# Nanobody variants against the toxin RelE

The target was the addiction module toxin RelE from Chloroflexota, possibly a single domain of it.

Target sequence: MKIELQYRGQKFNIYAIINDDGRCPSIDFLEQVKQNDPASHKSLVNLYTRHADHGPIKNIRKSRLLRGNLLEFKSRQGDRILYFYLPAGKTILTNGFHKGVPAETEYRKAERMREQFLREGENV

Starting nanobody, numbered sequentially: QVQLVESGGALVQPGGSLRLSCAASGFDVSLYSVRWYRQAPGKEREWVAGMTYIGGFTSYEDSVKGRFTISRDDARNTVYLQMNSLKPEDTAVYYCNVYLGQYYWGQGTQVTVSS

The two are predicted to dock like this:
Amino acid sequence: MKIELQYRGQKFNIYAIINDDGRCPSIDFLEQVKQNDPASHKSLVNLYTRHADHGPIKNIRKSRLLRGNLLEFKSRQGDRILYFYLPAGKTILTNGFHKGVPAETEYRKAERMREQFLREGENV
Amino acid sequence: QVQLVESGGALVQPGGSLRLSCAASGFDVSLYSVRWYRQAPGKEREWVAGMTYIGGFTSYEDSVKGRFTISRDDARNTVYLQMNSLKPEDTAVYYCNVYLGQYYWGQGTQVTVSS
């Protein structure tokens, strides 16, 4: 499991998880949103680029702590990208989902990705 | 019709260089994130390098960082992987990949690094 740089900012660098099967769930979701709802795509990209350049988004309707080290960016349209922090100013995108999808399932997916990534980093 | 074709793989001695090409057709490569992967015999396919569609940022797996460079030629609709200071552990079939509602892979190009 690897991370791929998506954006270099003044406060944070944004990375996306690459799974062992080569999939990139967060960016694949953004590509899907770009095709079906360009305004929502722009909203999500603006949120993580503003986060990278200026620091955490203060408006809880746009980004919030969910639990532990799991957070979300949320577009006005209700599309979400999940993320967690690593040291040295890294923001790690895990997966995304549309409004109306059972969020708890997606939260558990993000937590499993984070746990696997951290475990593999300890075994280097 | 979406298609990716890798080329440029060869047999090369340790310390040598190669440039791989990923020629895209049926879509504009500049509008999508493009990634290079490799698969050594008996191993799982692993991510090597990526270039984002937003801002053109690049990133690399730790073992190739400083030696490999991903780049894009929009006029030729082609992505490159410049590989310098090649080592025997770089021996693999190299693939490029995009996601456009489903994953598209090329056929792969063989890189062999040996004396």

Every structure and binding outcome here was computed, and none was measured.

## T52S, Y53D and L100S

With T52S and Y53D in CDR2 and L100S in CDR3, predicted binding improved greatly. The starting nanobody had no reliable placement. Now S52 packed against target Q6 and hydrogen-bonded to its backbone, S100 hydrogen-bonded to target Q35, and D53 sat near the like-charged target E31. No mutation could be credited alone, and all three entered the parent sequence.

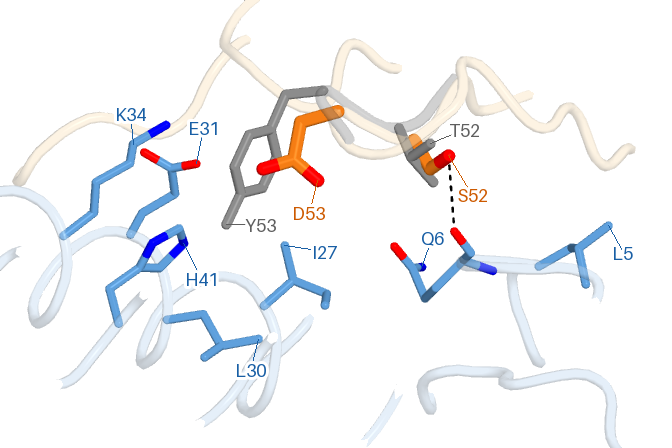
Y53D and T52S near target Q6, E31 and K34, with old side chains gray, new ones orange and target residues blue. Each close-up shows one of several predicted models, with close polar atoms joined by dashes; the text follows the consensus of the predictions, so the two can differ.

## S33G, R35N and F57L

Combining S33G and R35N in CDR1 with F57L in CDR2 sharply reduced predicted binding. No dependable pose remained. Binder S33 had only grazed the target, but R35 had formed a salt bridge with target E4, and F57 had covered target L5 through R8. Losing the charge, the ring or both probably mattered.

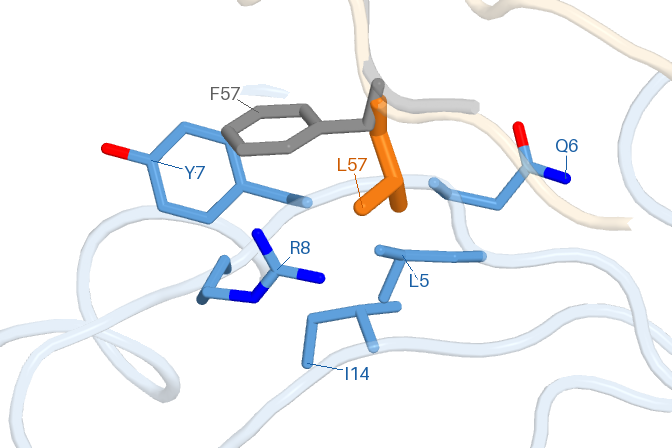
F57L overlaid on the parent's pose, beside target L5 through R8.

## G50A, I54T and S100T

Predicted binding fell steeply with G50A, I54T and S100T, and the placement became uncertain. In the parent, G50 had brushed target E4, I54 had packed against target Y7 and V45, and S100 had bonded to target Q35. Polar threonine may suit the hydrophobic patch at Y7 and V45 poorly, though that mutation was not isolated.

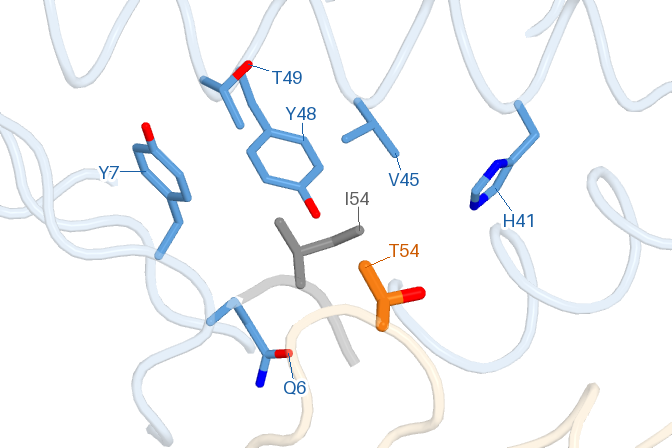
I54T near target Y7, V45 and Y48.

## S33L, D53S and I54L

S33L, D53S and I54L also left predicted binding much reduced. Without a credible pose, the cause was unclear. Leucine added bulk where S33 had skimmed target Q6 and I27, D53S removed the charge near target E31, and I54L shifted the branching of the side chain facing target Y7 and V45.

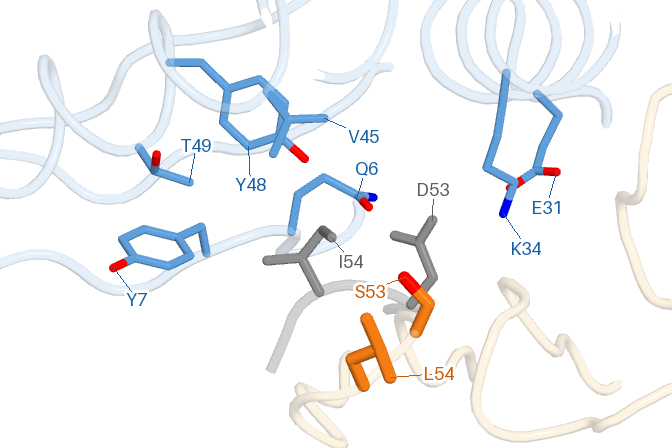
I54L and D53S overlaid on the parent's pose, near target Y7, E31 and V45.

## G101L

G101L in CDR3 reduced predicted binding. Like glycine, leucine made only glancing contact with target Q35. Binder S33 gained a backbone hydrogen bond to target E31, but S100 lost its bond to target Q35, and S59 and Y103 stopped packing on target L5 and D28, respectively. The added bulk apparently unsettled this parent's fit.

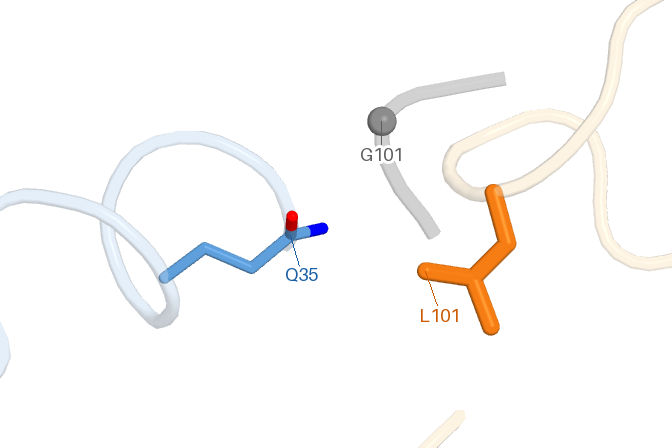
G101L beside target Q35.

## S33N

Predicted binding was greatly reduced by S33N. Asparagine turned serine's faint contacts into a hydrogen bond with target Q6 and packing on target I27. However, binder F57 lost its packing on Q6, S59 left target L5, and Y99 lost its bond to target Q32. A larger residue here may have displaced more valuable contacts.

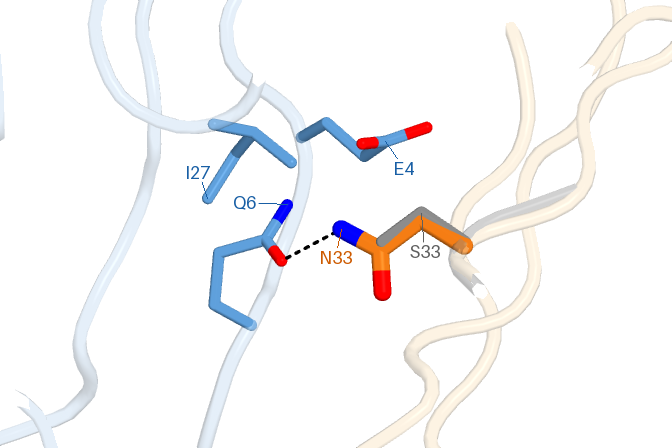
S33N near target E4, Q6 and I27.

## F57L

On its own, F57L reduced predicted binding. Leucine still packed along target L5, Q6 and Y7 but no longer reached R8. Binder S52 lost its bond to the target backbone, and I54 and S59 lost packing on target Y7 and L5. The broad ring seemed to help seat CDR2 against this strand.

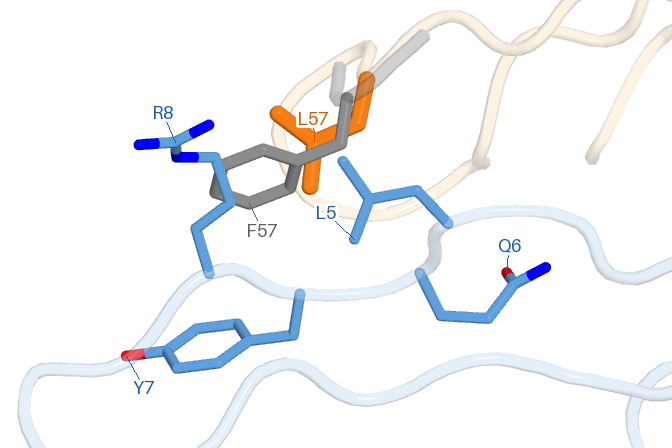
F57L along target L5 through R8.

## S100H, G101Y and Y103E

The CDR3 mutations S100H, G101Y and Y103E brought a large reduction in predicted binding. The variant had no convincing placement. Two small residues beside target Q35 had become rings, while Y103, previously packed on target R23 and D28, had become acidic. Crowding or repulsion from D28 could have been responsible.

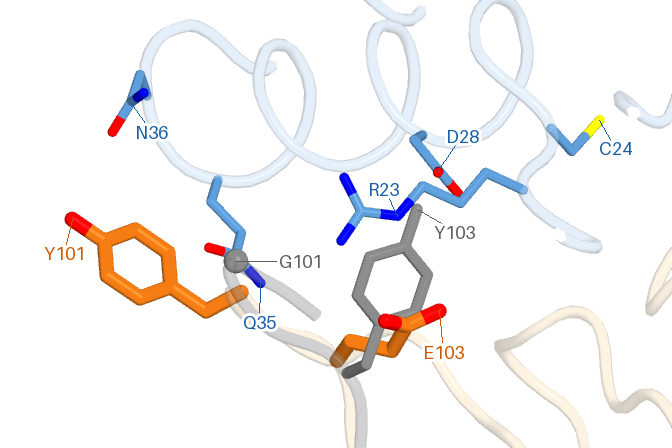
Y103E and G101Y overlaid on the parent's pose, near target R23, D28 and Q35.

## Y99F

Y99F in CDR3 left predicted binding essentially unchanged. Phenylalanine kept the packing on target D28, E31 and Q32 and gave up the hydrogen bond to Q32. The ring's fit against the helix therefore appeared more important than its hydroxyl. The parent sequence retained tyrosine.

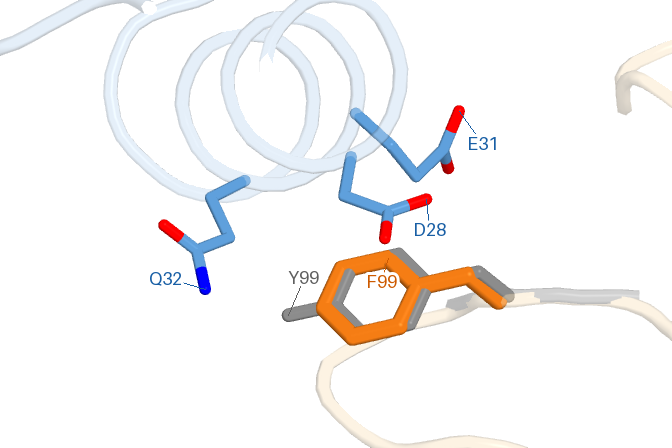
Y99F against target D28, E31 and Q32.

## Y32P, I54A and Y99H

Together, Y32P, I54A and Y99H reduced predicted binding severely. No reliable pose emerged. Proline removed a CDR1 ring that had packed on target E31, alanine shortened the side chain facing target Y7 and V45, and histidine offered the target's helix a smaller, more polar ring. Their effects could not be separated.

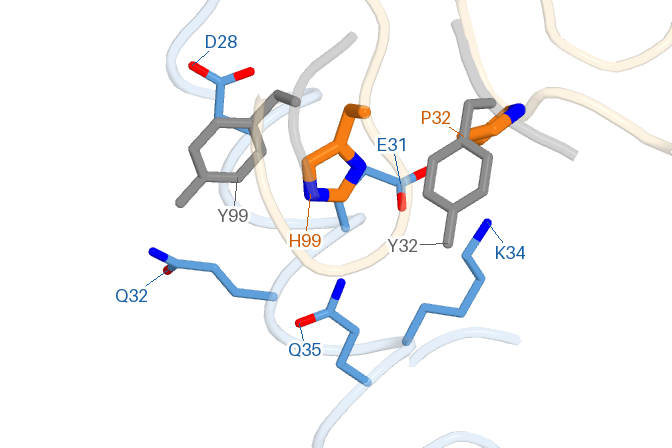
Y99H and Y32P overlaid on the parent's pose, near target D28, E31 and Q32.

## D53V

With D53V alone, predicted binding dropped sharply. Valine removed the like-charge pairing with target E31 but scarcely met E31 or K34, and binder Y99 lost both its packing and its bond with target Q32. The contacts did not fully explain this. A branched hydrophobic residue may fit these charged surroundings worse than aspartate.

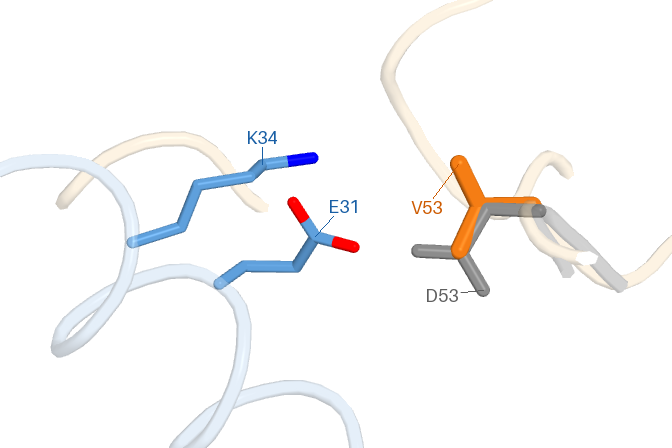
D53V beside target E31 and K34.

## Y32L, F57Y and T58S

Predicted binding was about the same after Y32L, F57Y and T58S. Binder L32 still packed on target E31, and S58 still just brushed target L5. Y57 preserved the ring's contacts and added a hydrogen bond to the target's R8 backbone. Losses between binder S59 and target L5, and binder Y99 and target Q32, may have offset that gain. None was carried forward.

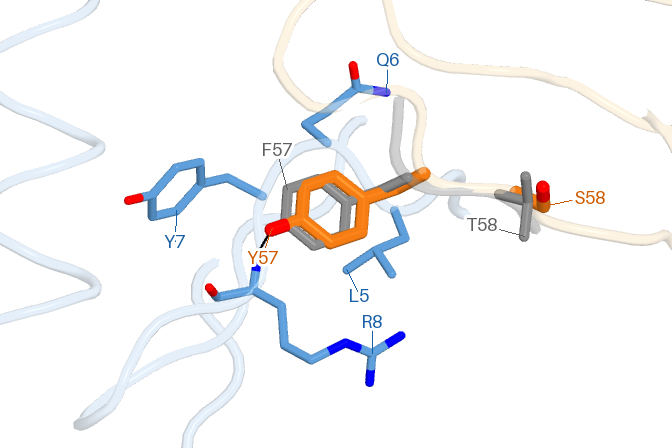
F57Y and T58S beside target L5 through R8.

## S100N

S100N improved predicted binding. Serine had hydrogen-bonded to target Q35, and asparagine did so through its backbone, while binder I54 lost its packing on target Y7. These contacts offered no clear reason for the gain, although asparagine may have favored a suitable loop shape. N100 joined the parent sequence.

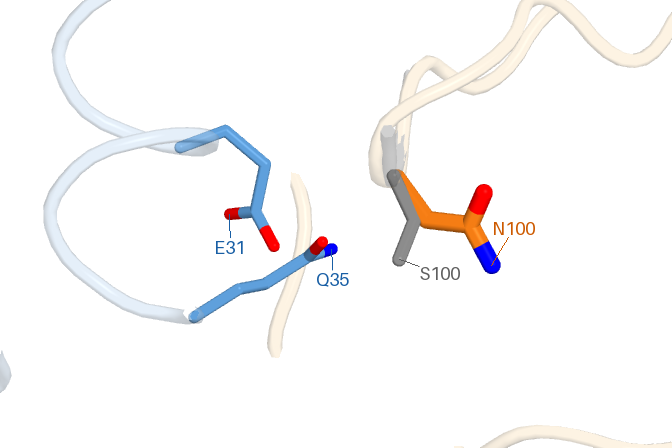
S100N near target E31 and Q35.

## S52K, S59P and G101Y

S52K, S59P and G101Y produced a steep reduction in predicted binding. The placement was no longer dependable. Binder S52 and S59 had bonded to the target backbone at Q6 and L5, interactions that a long lysine and a proline could disrupt. Tyrosine also added bulk where G101 had grazed target E31 and Q35.

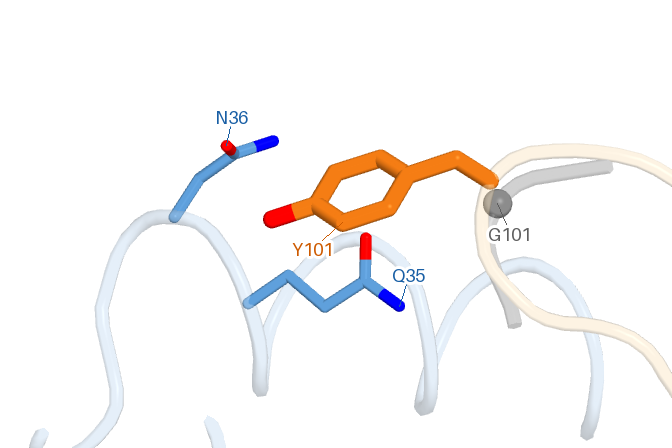
G101Y overlaid on the parent's pose, near target Q35 and N36.

## Y103E

Taken alone, Y103E greatly reduced predicted binding. It left no trustworthy pose. Tyrosine had packed against target R23 and D28 and hydrogen-bonded to D28. Glutamate removed the ring and introduced a charge likely to repel D28, and any attraction to R23 evidently fell short.

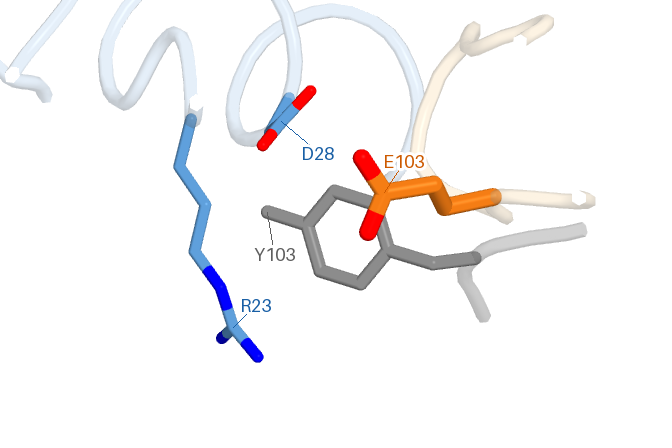
Y103E overlaid on the parent's pose, beside target R23 and D28.

## D28T, V34M and G101L

Predicted binding improved with D28T and V34M in CDR1 and G101L in CDR3. Neither CDR1 position made steady target contact before or after. L101 packed on target Q32 and Q35, where glycine had made little contact, and N100 still bonded to Q35, though no longer through its backbone. Since G101L had reduced predicted binding earlier, its fit may have depended on N100 or the CDR1 mutations. All three entered the parent sequence.

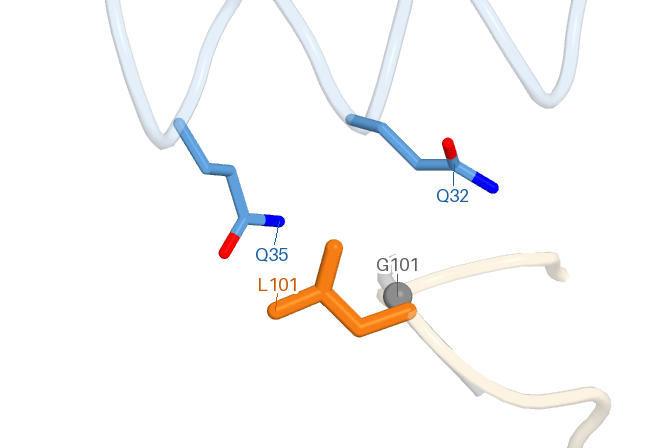
G101L against target Q32 and Q35.

## F57W, S59E and Y103F

F57W, S59E and Y103F left predicted binding far below the parent's. No pose was convincing. Tryptophan enlarged the ring lying along target L5 through R8, glutamate put a negative charge near target E4, and phenylalanine lacked the hydroxyl available to bond with target D28. Any could have contributed.

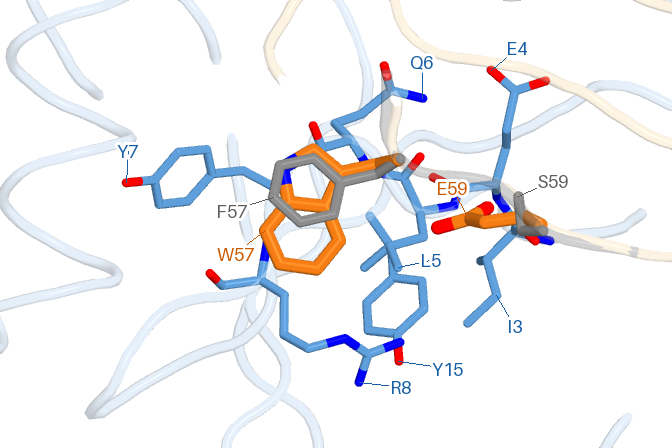
F57W and S59E overlaid on the parent's pose, along target E4 through R8.

## N100Y

With N100Y, predicted binding was reduced. Tyrosine lost the hydrogen bond to target Q35 and only skimmed Q35 and E31, while binder L101 stopped packing on target Q32. A compact polar residue seemed to suit this position better than a large ring.

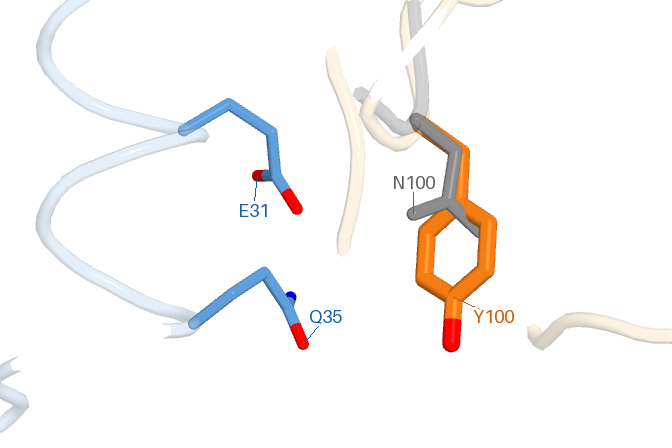
N100Y near target E31 and Q35.

## S59M

S59M caused a large reduction in predicted binding. The nanobody could no longer be placed reliably. Serine had packed on target E4 and L5 and hydrogen-bonded to the L5 backbone. Methionine was probably too long for this close approach, and it had no hydroxyl to offer.

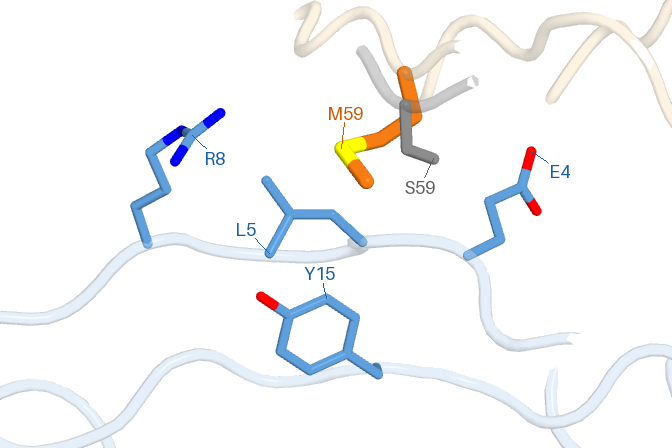
S59M overlaid on the parent's pose, near target E4, L5 and R8.

## The resulting design and what the predictions favored

The best design carried D28T, V34M, T52S, Y53D, L100N and G101L. Its predicted binding was greatly improved over the start, with a confidently modelled interface.

Final sequence: QVQLVESGGALVQPGGSLRLSCAASGFTVSLYSMRWYRQAPGKEREWVAGMSDIGGFTSYEDSVKGRFTISRDDARNTVYLQMNSLKPEDTAVYYCNVYNLQYYWGQGTQVTVSS

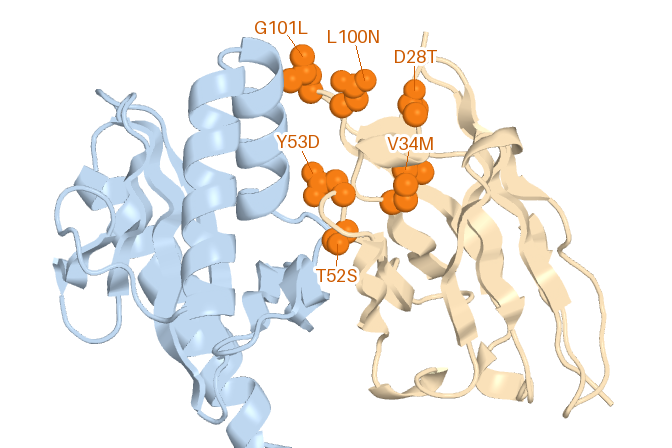
The final complex, with the target pale blue, the binder pale orange and side chains differing from the start as orange spheres.

Along the target's strand from K2 to R8, the predictions favored phenylalanine, or possibly tyrosine, at binder position 57 and serine at 59. Binder S52 also bonded to this strand's backbone, and I54 packed on target V45, though neither was tested alone. Binder R35 and framework E61 formed salt bridges with target E4 and K2, respectively, while framework W47 and Y37 bonded to target E4 and G22.

Along the target's helix from D28 to Q35, the predictions favored tyrosine or phenylalanine at binder position 99, asparagine at 100 and tyrosine at 103. Leucine at 101 fitted only alongside N100, T28 and M34, and aspartate at 53 outperformed valine despite nearby target E31.

The predictions argued against enlarging binder S33 or S59, replacing the ring at 57 with leucine, placing a bulky ring at 100, or putting an acid at 103. A new hydrogen bond did not by itself improve predicted binding when established contacts were lost elsewhere.